Interviewer: The target is a terminase from Bacillaceae: MEMDDKKARAAQTRKLNKIRKDEHEKIVGLLKAIGTYSTSLTPLIETYLDAYVVYTVMYEEWRNDGFQATIMYINKAGHENEMKHPLAQQVADWNSKISKLLELLGLTPKLQKMVNGSTPKSTDKIQAFTQKWAKK

The starting design is a 77-residue minibinder: DDDDSDEALEKAKDILKSMAQSMVDMIKSNPKLAGQADEFEKELQSIVEDAEKADGDSFGKLLTLFRAVFQKIIESL

A model of the two together, with the target as the first chain:
């Protein structure tokens, strides 16, 4: 029924918006804790959040499919073969993108360990770069 | 402006291009997106081509355009 489809889409949208909002609060909180938060980071933060949402959708779909590393298919010769699960590939790809975006934000595991000590010098390079484009 | 700023820009360009390719792979593998696949791929290719030419002043606008494609894809998921 068309109304049920609209309710399902609205529920999914609310779920994804909450996931995005919660992660936004975490990222801003981490940046403030290490002393590097700036509104000039907003375009990079927003890009990270979008990638995070895509990752989460792919991960949940893969989980719902049982976290299978491979799926079975029948080749043209009629034999069953295994191939890498497409969602497993997507999750790995988007996880790599998330990690690289966190690095640009100064929130890599290496830099997060430095939160107990001092502000990482690499965040100065990122802030200098983003200040130029964020002002415009 | 300096070598460190240029290095950060090149890393950001590499990440943008890498994400664009991952989005193309996702579009091709997801039937919910198949009806818009050609449009998304054309938009992503245009953004990647412009990113090769971008400097620090113009890259932010390209990132905004890229995020607009992201939001369309998220809404279709």
């Amino acid at each position: 029924m068309e109304m049920d489809d609209k309710k399902a889409r609205a529920a999914q949208t609310r779920k994804l918006n909450k996931i995005r909002k919660d992660e936004h609060e975490k990222i801003v909180g981490l940046l403030k804790a290490i002393g590097t938060y700036s509104t000039s980071l907003t375009p990079l933060i927003e890009t990270y959040l979008d990638a995070y949402v895509v990752y989460t959708v792919m991960y949940e779909e893969w989980r719902n499919d049982g976290f299978q590393a491979t799926i079975m298919y029948i080749n043209k010769a009629g034999h069953e073969n295994e191939m890498k699960h497409p969602l497993a590939q997507q999750v790995a790809d988007w996880n790599s993108k998330i990690s690289k975006l966190l690095e640009l934000l100064g929130l890599t595991p290496k830099l997060q360990k430095m939160v107990n000590g001092s502000t990482p010098k690499s965040t100065d390079k990122i802030q200098a770069f983003t200040q130029k484009w964020a002002k415009k | 402006d300096d070598d460190d700023s240029d290095e950060a820009l090149e890393k950001a360009k590499d990440i943008l291009k890498s994400m664009a390719q991952s989005m193309v792979d996702m579009i091709k593998s997801n039937p919910k997106l198949a009806g818009q696949a050609d449009e998304f791929e054309k938009e992503l290719q245009s953004i990647v081509e412009d990113a090769e030419k971008a400097d620090g002043d113009s890259f932010g606008k390209l990132l905004t355009l890229f995020r607009a494609v992201f939001q369309k894809i998220i809404e279709s998921l």

What does the site look like?

Designer: It is helical. The binder's first and third helices meet hydrophobic target residues, including Val54, Trp94, Leu101, Phe129 and Trp133, among charged ones such as Glu46, Asp50 and Lys97. All structures and binding effects here are computed and would need experimental confirmation. Each candidate is compared with the reference, the best binder so far.

Interviewer: Take leucine 9 to tyrosine, arginine 67 to lysine, phenylalanine 70 to tryptophan and glutamine 71 to alanine. Binder Leu9 touches target Phe129, and the others all meet target Asp50. Which way does affinity shift?

Designer: Downward, by prediction. No reliable bound arrangement emerges, so contacts cannot tell us which substitution is responsible.

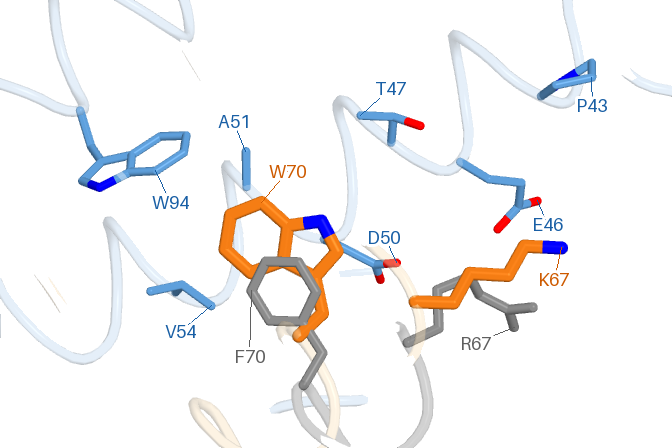
Phenylalanine 70 to tryptophan and arginine 67 to lysine, old side chains gray and new orange, with target residues including Asp50 and Trp94 in blue. Each close-up shows one of several predicted models, with close polar atoms joined by dashes; only those that persist from model to model count as bonds in the text.

Interviewer: Binder Ser22 and Gln71 hydrogen-bond to target Lys97 and Asp50, respectively. With serine 22 to tyrosine and glutamine 71 to histidine, should we expect improvement?

Designer: No, expect a steep decline, with the binder's placement uncertain. Tyrosine may crowd a spot suited to serine, though its effect isn't isolated.

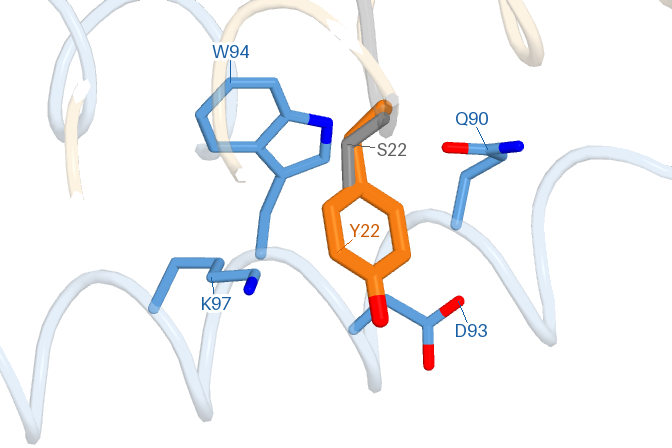
Serine 22 to tyrosine, near target Trp94 and Lys97.

Interviewer: Do leucine 9 to methionine and alanine 12 to glycine affect binding? Both original residues rest against target Phe129.

Designer: Yes, they likely weaken it. There is no dependable structure to inspect, but glycine's flexibility could destabilize the first helix.

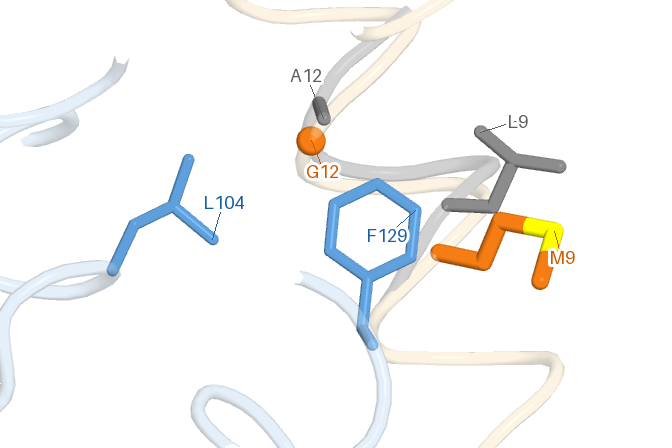
Leucine 9 to methionine and alanine 12 to glycine, overlaid on the reference pose near target Leu104 and Phe129.

Interviewer: Aspartate 4 to tryptophan, leucine 9 to isoleucine, serine 22 to lysine and arginine 67 to lysine: good idea or bad? The originals meet target Lys125, Phe129, Lys97 and Glu46, respectively.

Designer: Bad; predicted binding drops sharply, and the complex is unresolved. Losing the salt bridge to target Lys125, or putting positive charge beside Lys97, might contribute.

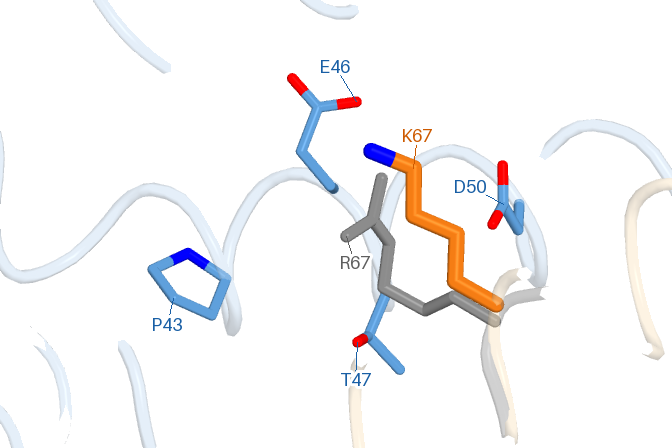
Arginine 67 to lysine, overlaid on the reference pose near target Glu46 and Asp50.

Interviewer: Predict the direction for leucine 9 to phenylalanine, arginine 67 to aspartate, phenylalanine 70 to tyrosine and isoleucine 74 to histidine. The leucine touches target Phe129, while the rest gather around target Asp50.

Designer: Downward; affinity likely falls a long way. The geometry is uncertain, but aspartate could be repelled by target Glu46 and Asp50.

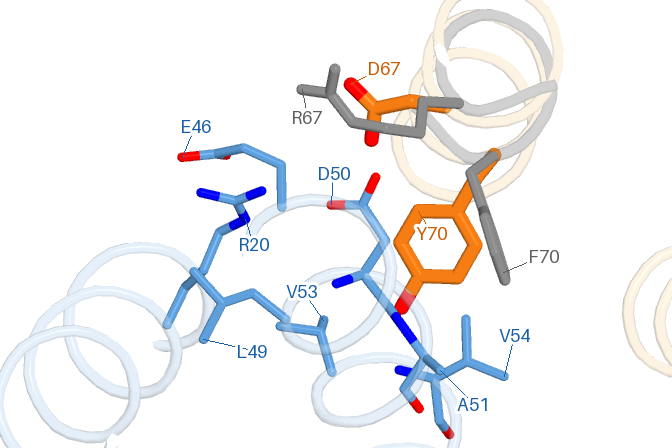
Arginine 67 to aspartate and phenylalanine 70 to tyrosine, overlaid on the reference pose near target Glu46, Asp50 and Val54.

Interviewer: In the third helix, binder Phe70 lies against target Asp50, Ala51, Val54 and Trp94. Should phenylalanine 70 to methionine help?

Designer: Yes, improvement is expected, and this becomes the reference. Methionine keeps those partners except Val54. Its flexible, nonpolar chain may fit between the target helices more comfortably than a rigid ring.

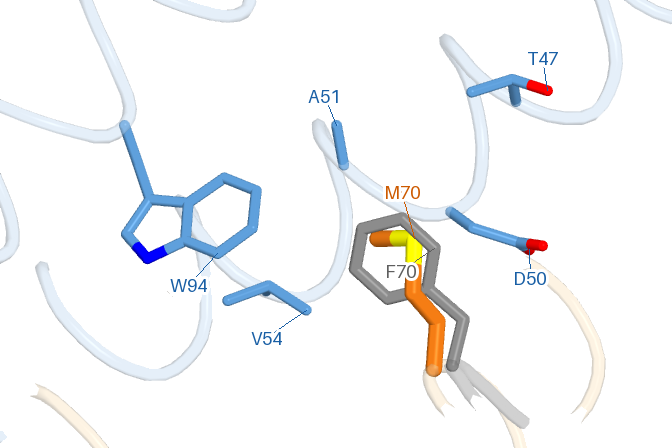
Phenylalanine 70 to methionine, near target Asp50, Ala51 and Trp94.

Interviewer: Does leucine 63 to phenylalanine do anything? The leucine contacts target Pro43 and Trp133.

Designer: Yes, it weakens predicted binding. The ring keeps Trp133 but trades Pro43 for target Thr47, while binder Met70 loses target Ala51 and binder Leu77 loses target Met58. The extra bulk may disturb how the third helix sits.

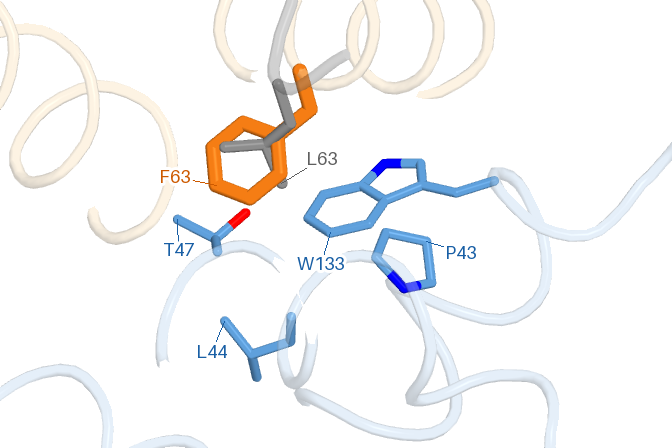
Leucine 63 to phenylalanine, near target Pro43, Thr47 and Trp133.

Interviewer: Good or bad: serine 22 to leucine, glycine 60 to alanine, arginine 67 to methionine and leucine 77 to alanine? On the target, the serine bonds to Lys97, the glycine grazes Trp133, the arginine meets Glu46 and the leucine covers Val57.

Designer: Bad; expect much weaker binding. No trustworthy pose is available to explain it, although leucine cannot supply serine's side-chain hydrogen bond.

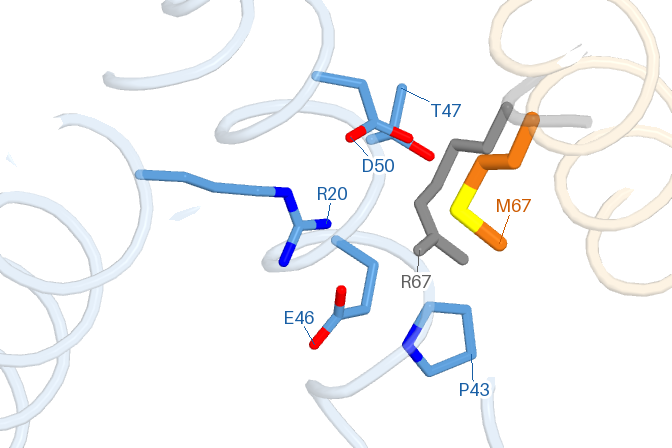
Arginine 67 to methionine, near target Glu46 and Thr47.

Interviewer: Binder Asp25 sits near the similarly charged target Asp93, and binder Phe59 leans on target Trp133. Where do aspartate 25 to tyrosine and phenylalanine 59 to isoleucine take affinity?

Designer: Likely downward. Tyrosine reaches target Gln90, but isoleucine only brushes Trp133. Lost aromatic packing may outweigh any relief from repulsion.

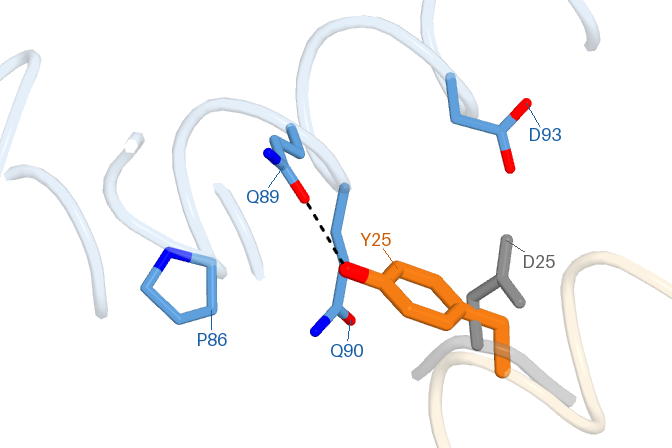
Aspartate 25 to tyrosine, near target Gln90 and Asp93.

Interviewer: Would isoleucine 15 to valine and glutamine 71 to arginine improve things? The isoleucine contacts target Lys100, Leu101 and Leu104; the glutamine now hardly reaches target Asp50.

Designer: Yes, a gain is predicted, and both carry forward. Valine keeps the same partners, while arginine finds no consistent one. Binder Ala8 gains target Lys125, and binder Asp57 gains target Lys132. A subtle reseating is possible, but the local contacts don't explain the gain.

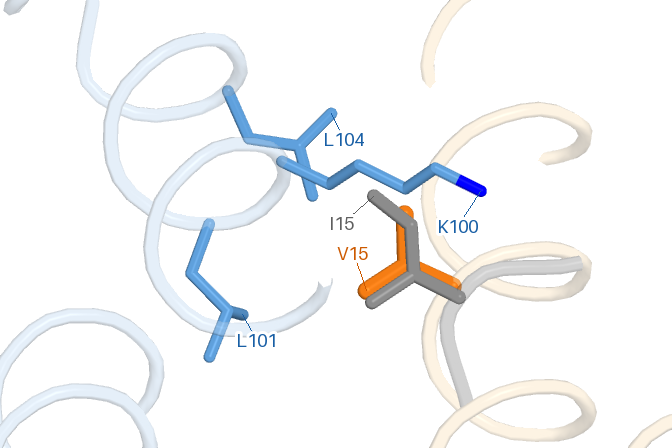
Isoleucine 15 to valine, near target Lys100, Leu101 and Leu104.

Interviewer: Binder Arg67 lies along target Glu46 and Thr47. Does arginine 67 to asparagine change binding at all?

Designer: Not really; it is predicted to be neutral, so the reference stays. Asparagine hydrogen-bonds to target Thr47 and the Pro43 backbone, but binder Lys32 loses its salt bridge to target Glu61. Gains and losses may cancel.

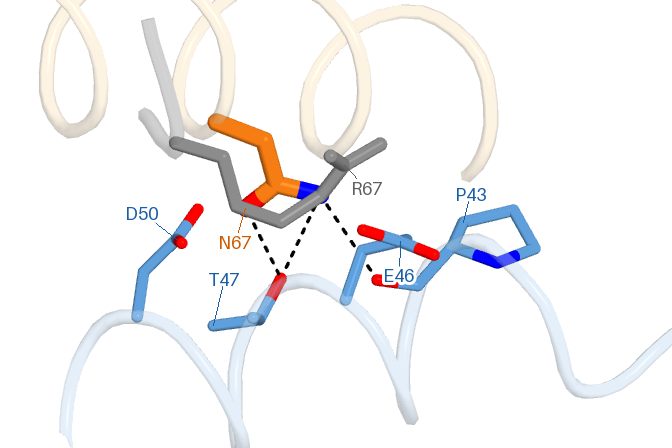
Arginine 67 to asparagine, near target Pro43, Glu46 and Thr47.

Interviewer: Is it a good idea to combine alanine 8 to serine, serine 18 to threonine, serine 22 to tyrosine and leucine 63 to arginine? On the target, the alanine touches Phe129, both serines bond to Lys97, and the leucine meets Trp133.

Designer: No, modelled binding drops. The binder shifts, its Arg63 pairs with target Asp50, and both hydrogen bonds to Lys97 disappear. A new salt bridge apparently cannot make up for the disruption.

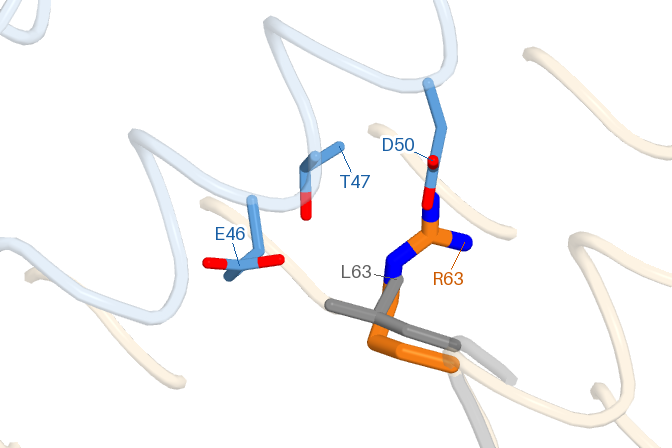
Leucine 63 to arginine near target Thr47 and Asp50, with the old binder overlaid on the new pose.

Interviewer: Which direction for methionine 19 to glutamate, serine 22 to glutamine, methionine 23 to isoleucine and asparagine 30 to phenylalanine? The first three touch target Trp94; the asparagine, in a loop, skims target Met58.

Designer: Sharply downward, by prediction. Glutamate pairs with target Lys97 but gives up Trp94 and Leu101, and glutamine loses serine's hydrogen bond. Isoleucine keeps Trp94, while phenylalanine reaches target Met58 and Leu87. Putting charge into hydrophobic surroundings may be costly.

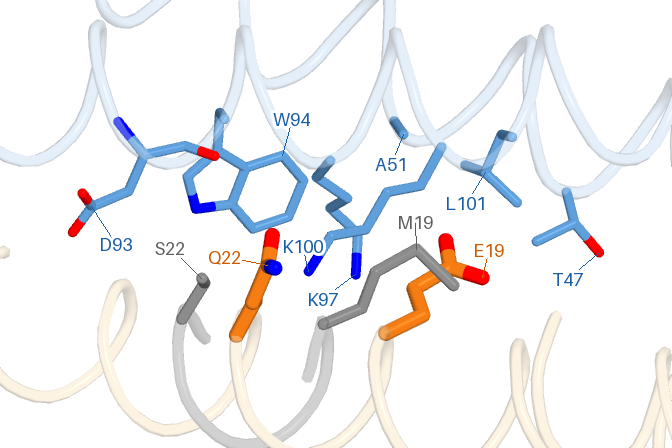
Methionine 19 to glutamate and serine 22 to glutamine, near target Trp94, Lys97 and Leu101.

Interviewer: Should we expect gains from serine 22 to asparagine, aspartate 25 to glutamate, leucine 63 to glycine and leucine 77 to valine? Their respective target neighbours include Lys97, Asp93, Trp133 and Met58.

Designer: No, expect a large decline, with no settled binding geometry. Shrinking both leucines plausibly removes useful hydrophobic surface.

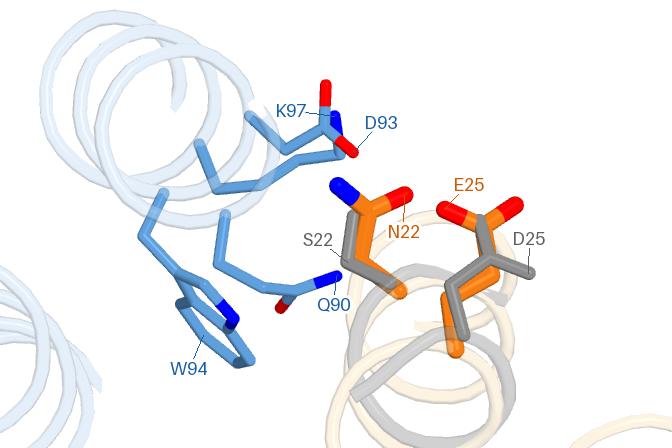
Serine 22 to asparagine and aspartate 25 to glutamate, overlaid on the reference pose near target Asp93 and Lys97.

Interviewer: Does methionine 26 to leucine matter? The methionine touches target Val54, Met58 and Gln90.

Designer: Not really; predicted binding holds steady, and methionine stays. Leucine retains Met58 and Gln90, suggesting that reaching Val54 from here is dispensable.

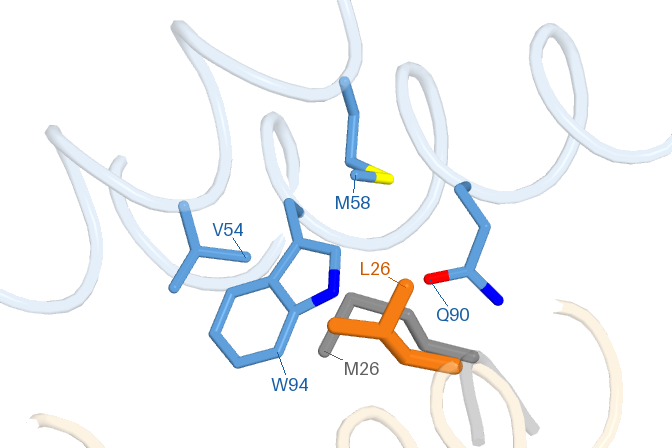
Methionine 26 to leucine, near target Val54, Met58 and Gln90.

Interviewer: Alanine 8 to valine with methionine 70 to glutamine: good or bad? The alanine meets target Lys125, Ile126 and Phe129; the methionine meets target Asp50, Ala51 and Trp94.

Designer: Bad; computed binding falls steeply. Valine loses Lys125, and glutamine exchanges Ala51 and Trp94 for target Val54. A polar amide probably suits this spot poorly, though valine may share the blame.

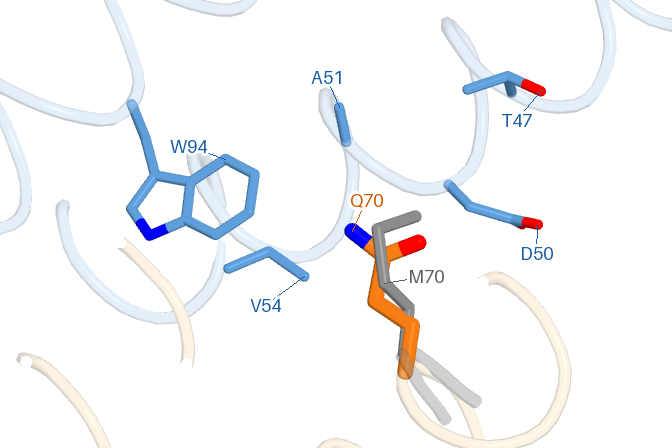
Methionine 70 to glutamine, near target Asp50, Val54 and Trp94.

Interviewer: Predict the shift for phenylalanine 59 to histidine, where the original ring rests on target Trp133.

Designer: Downward; affinity likely drops greatly. Histidine meets target Pro43 instead, the binder moves, and its Ala8 and Leu9 leave target Phe129. The nonpolar phenylalanine seems to anchor this end of the interface.

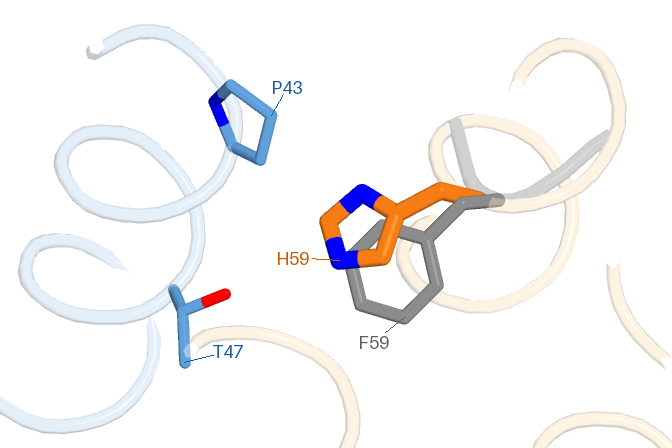
Phenylalanine 59 to histidine near target Pro43 and Thr47, with the old binder overlaid on the new pose.

Interviewer: Should methionine 19 to alanine, alanine 20 to isoleucine, serine 29 to glutamine and arginine 67 to asparagine improve the binder? On the target, the methionine contacts Thr47, Trp94, Lys97 and Leu101, the alanine has no regular partner, the serine grazes Gln90, and the arginine meets Glu46 and Thr47.

Designer: Yes, improvement is expected, and all four are kept. Glutamine hydrogen-bonds to target Gln90, and asparagine to target Thr47 and the Pro43 backbone. Binder Phe66 also gains Thr47, while binder Ala19 and Ile20 make little or no contact. The new bonds may help, but asparagine alone is predicted to be neutral, so no single substitution earns the credit.

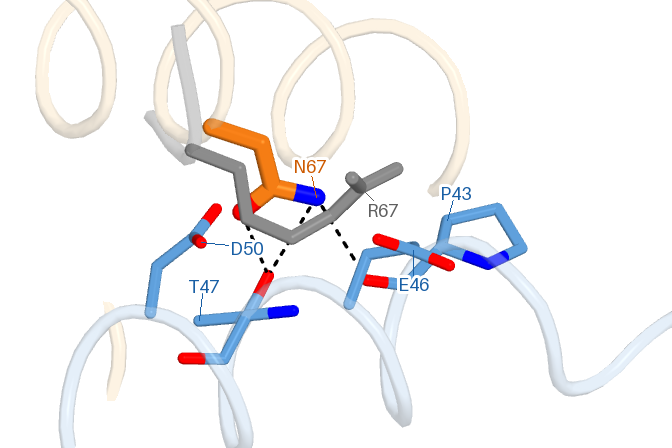
Arginine 67 to asparagine, near target Pro43, Thr47 and Asp50.

Interviewer: Which candidate is best overall?

Designer: That one, predicted to be far better than the start: DDDDSDEALEKAKDVLKSAIQSMVDMIKQNPKLAGQADEFEKELQSIVEDAEKADGDSFGKLLTLFNAVMRKIIESL

It carries Val15, Ala19, Ile20, Gln29, Asn67, Met70 and Arg71. In its modelled complex, Arg71 now forms a salt bridge with target Asp50.

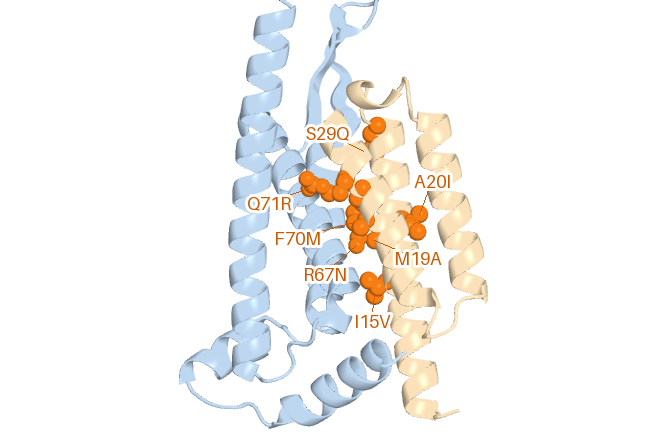
The whole final complex, with the target pale blue, the binder pale orange and side chains that differ from the start as orange spheres.

Interviewer: What does this target want from a binder?

Designer: Along the binder's third helix, the predictions favor well-fitted hydrophobic side chains: phenylalanine at 59 and leucine at 63 against target Trp133, and flexible methionine at 70. Single substitutions support those choices. Binder Val15, Met23, Met26, Ile74 and Leu77 extend the nonpolar contact, and position 26 also accepts leucine.

They also favor hydrogen bonding from small serines at 18 and 22 to target Lys97, and from amides at 29 and 67 to target Gln90 and Thr47, though that support comes from combined substitutions.

They disfavor extra bulk at binder position 63 and histidine at 59. More tentatively, they argue against enlarging Ser22, putting negative charge at 19 or 67, making 70 polar, or introducing glycine into the contacting helices.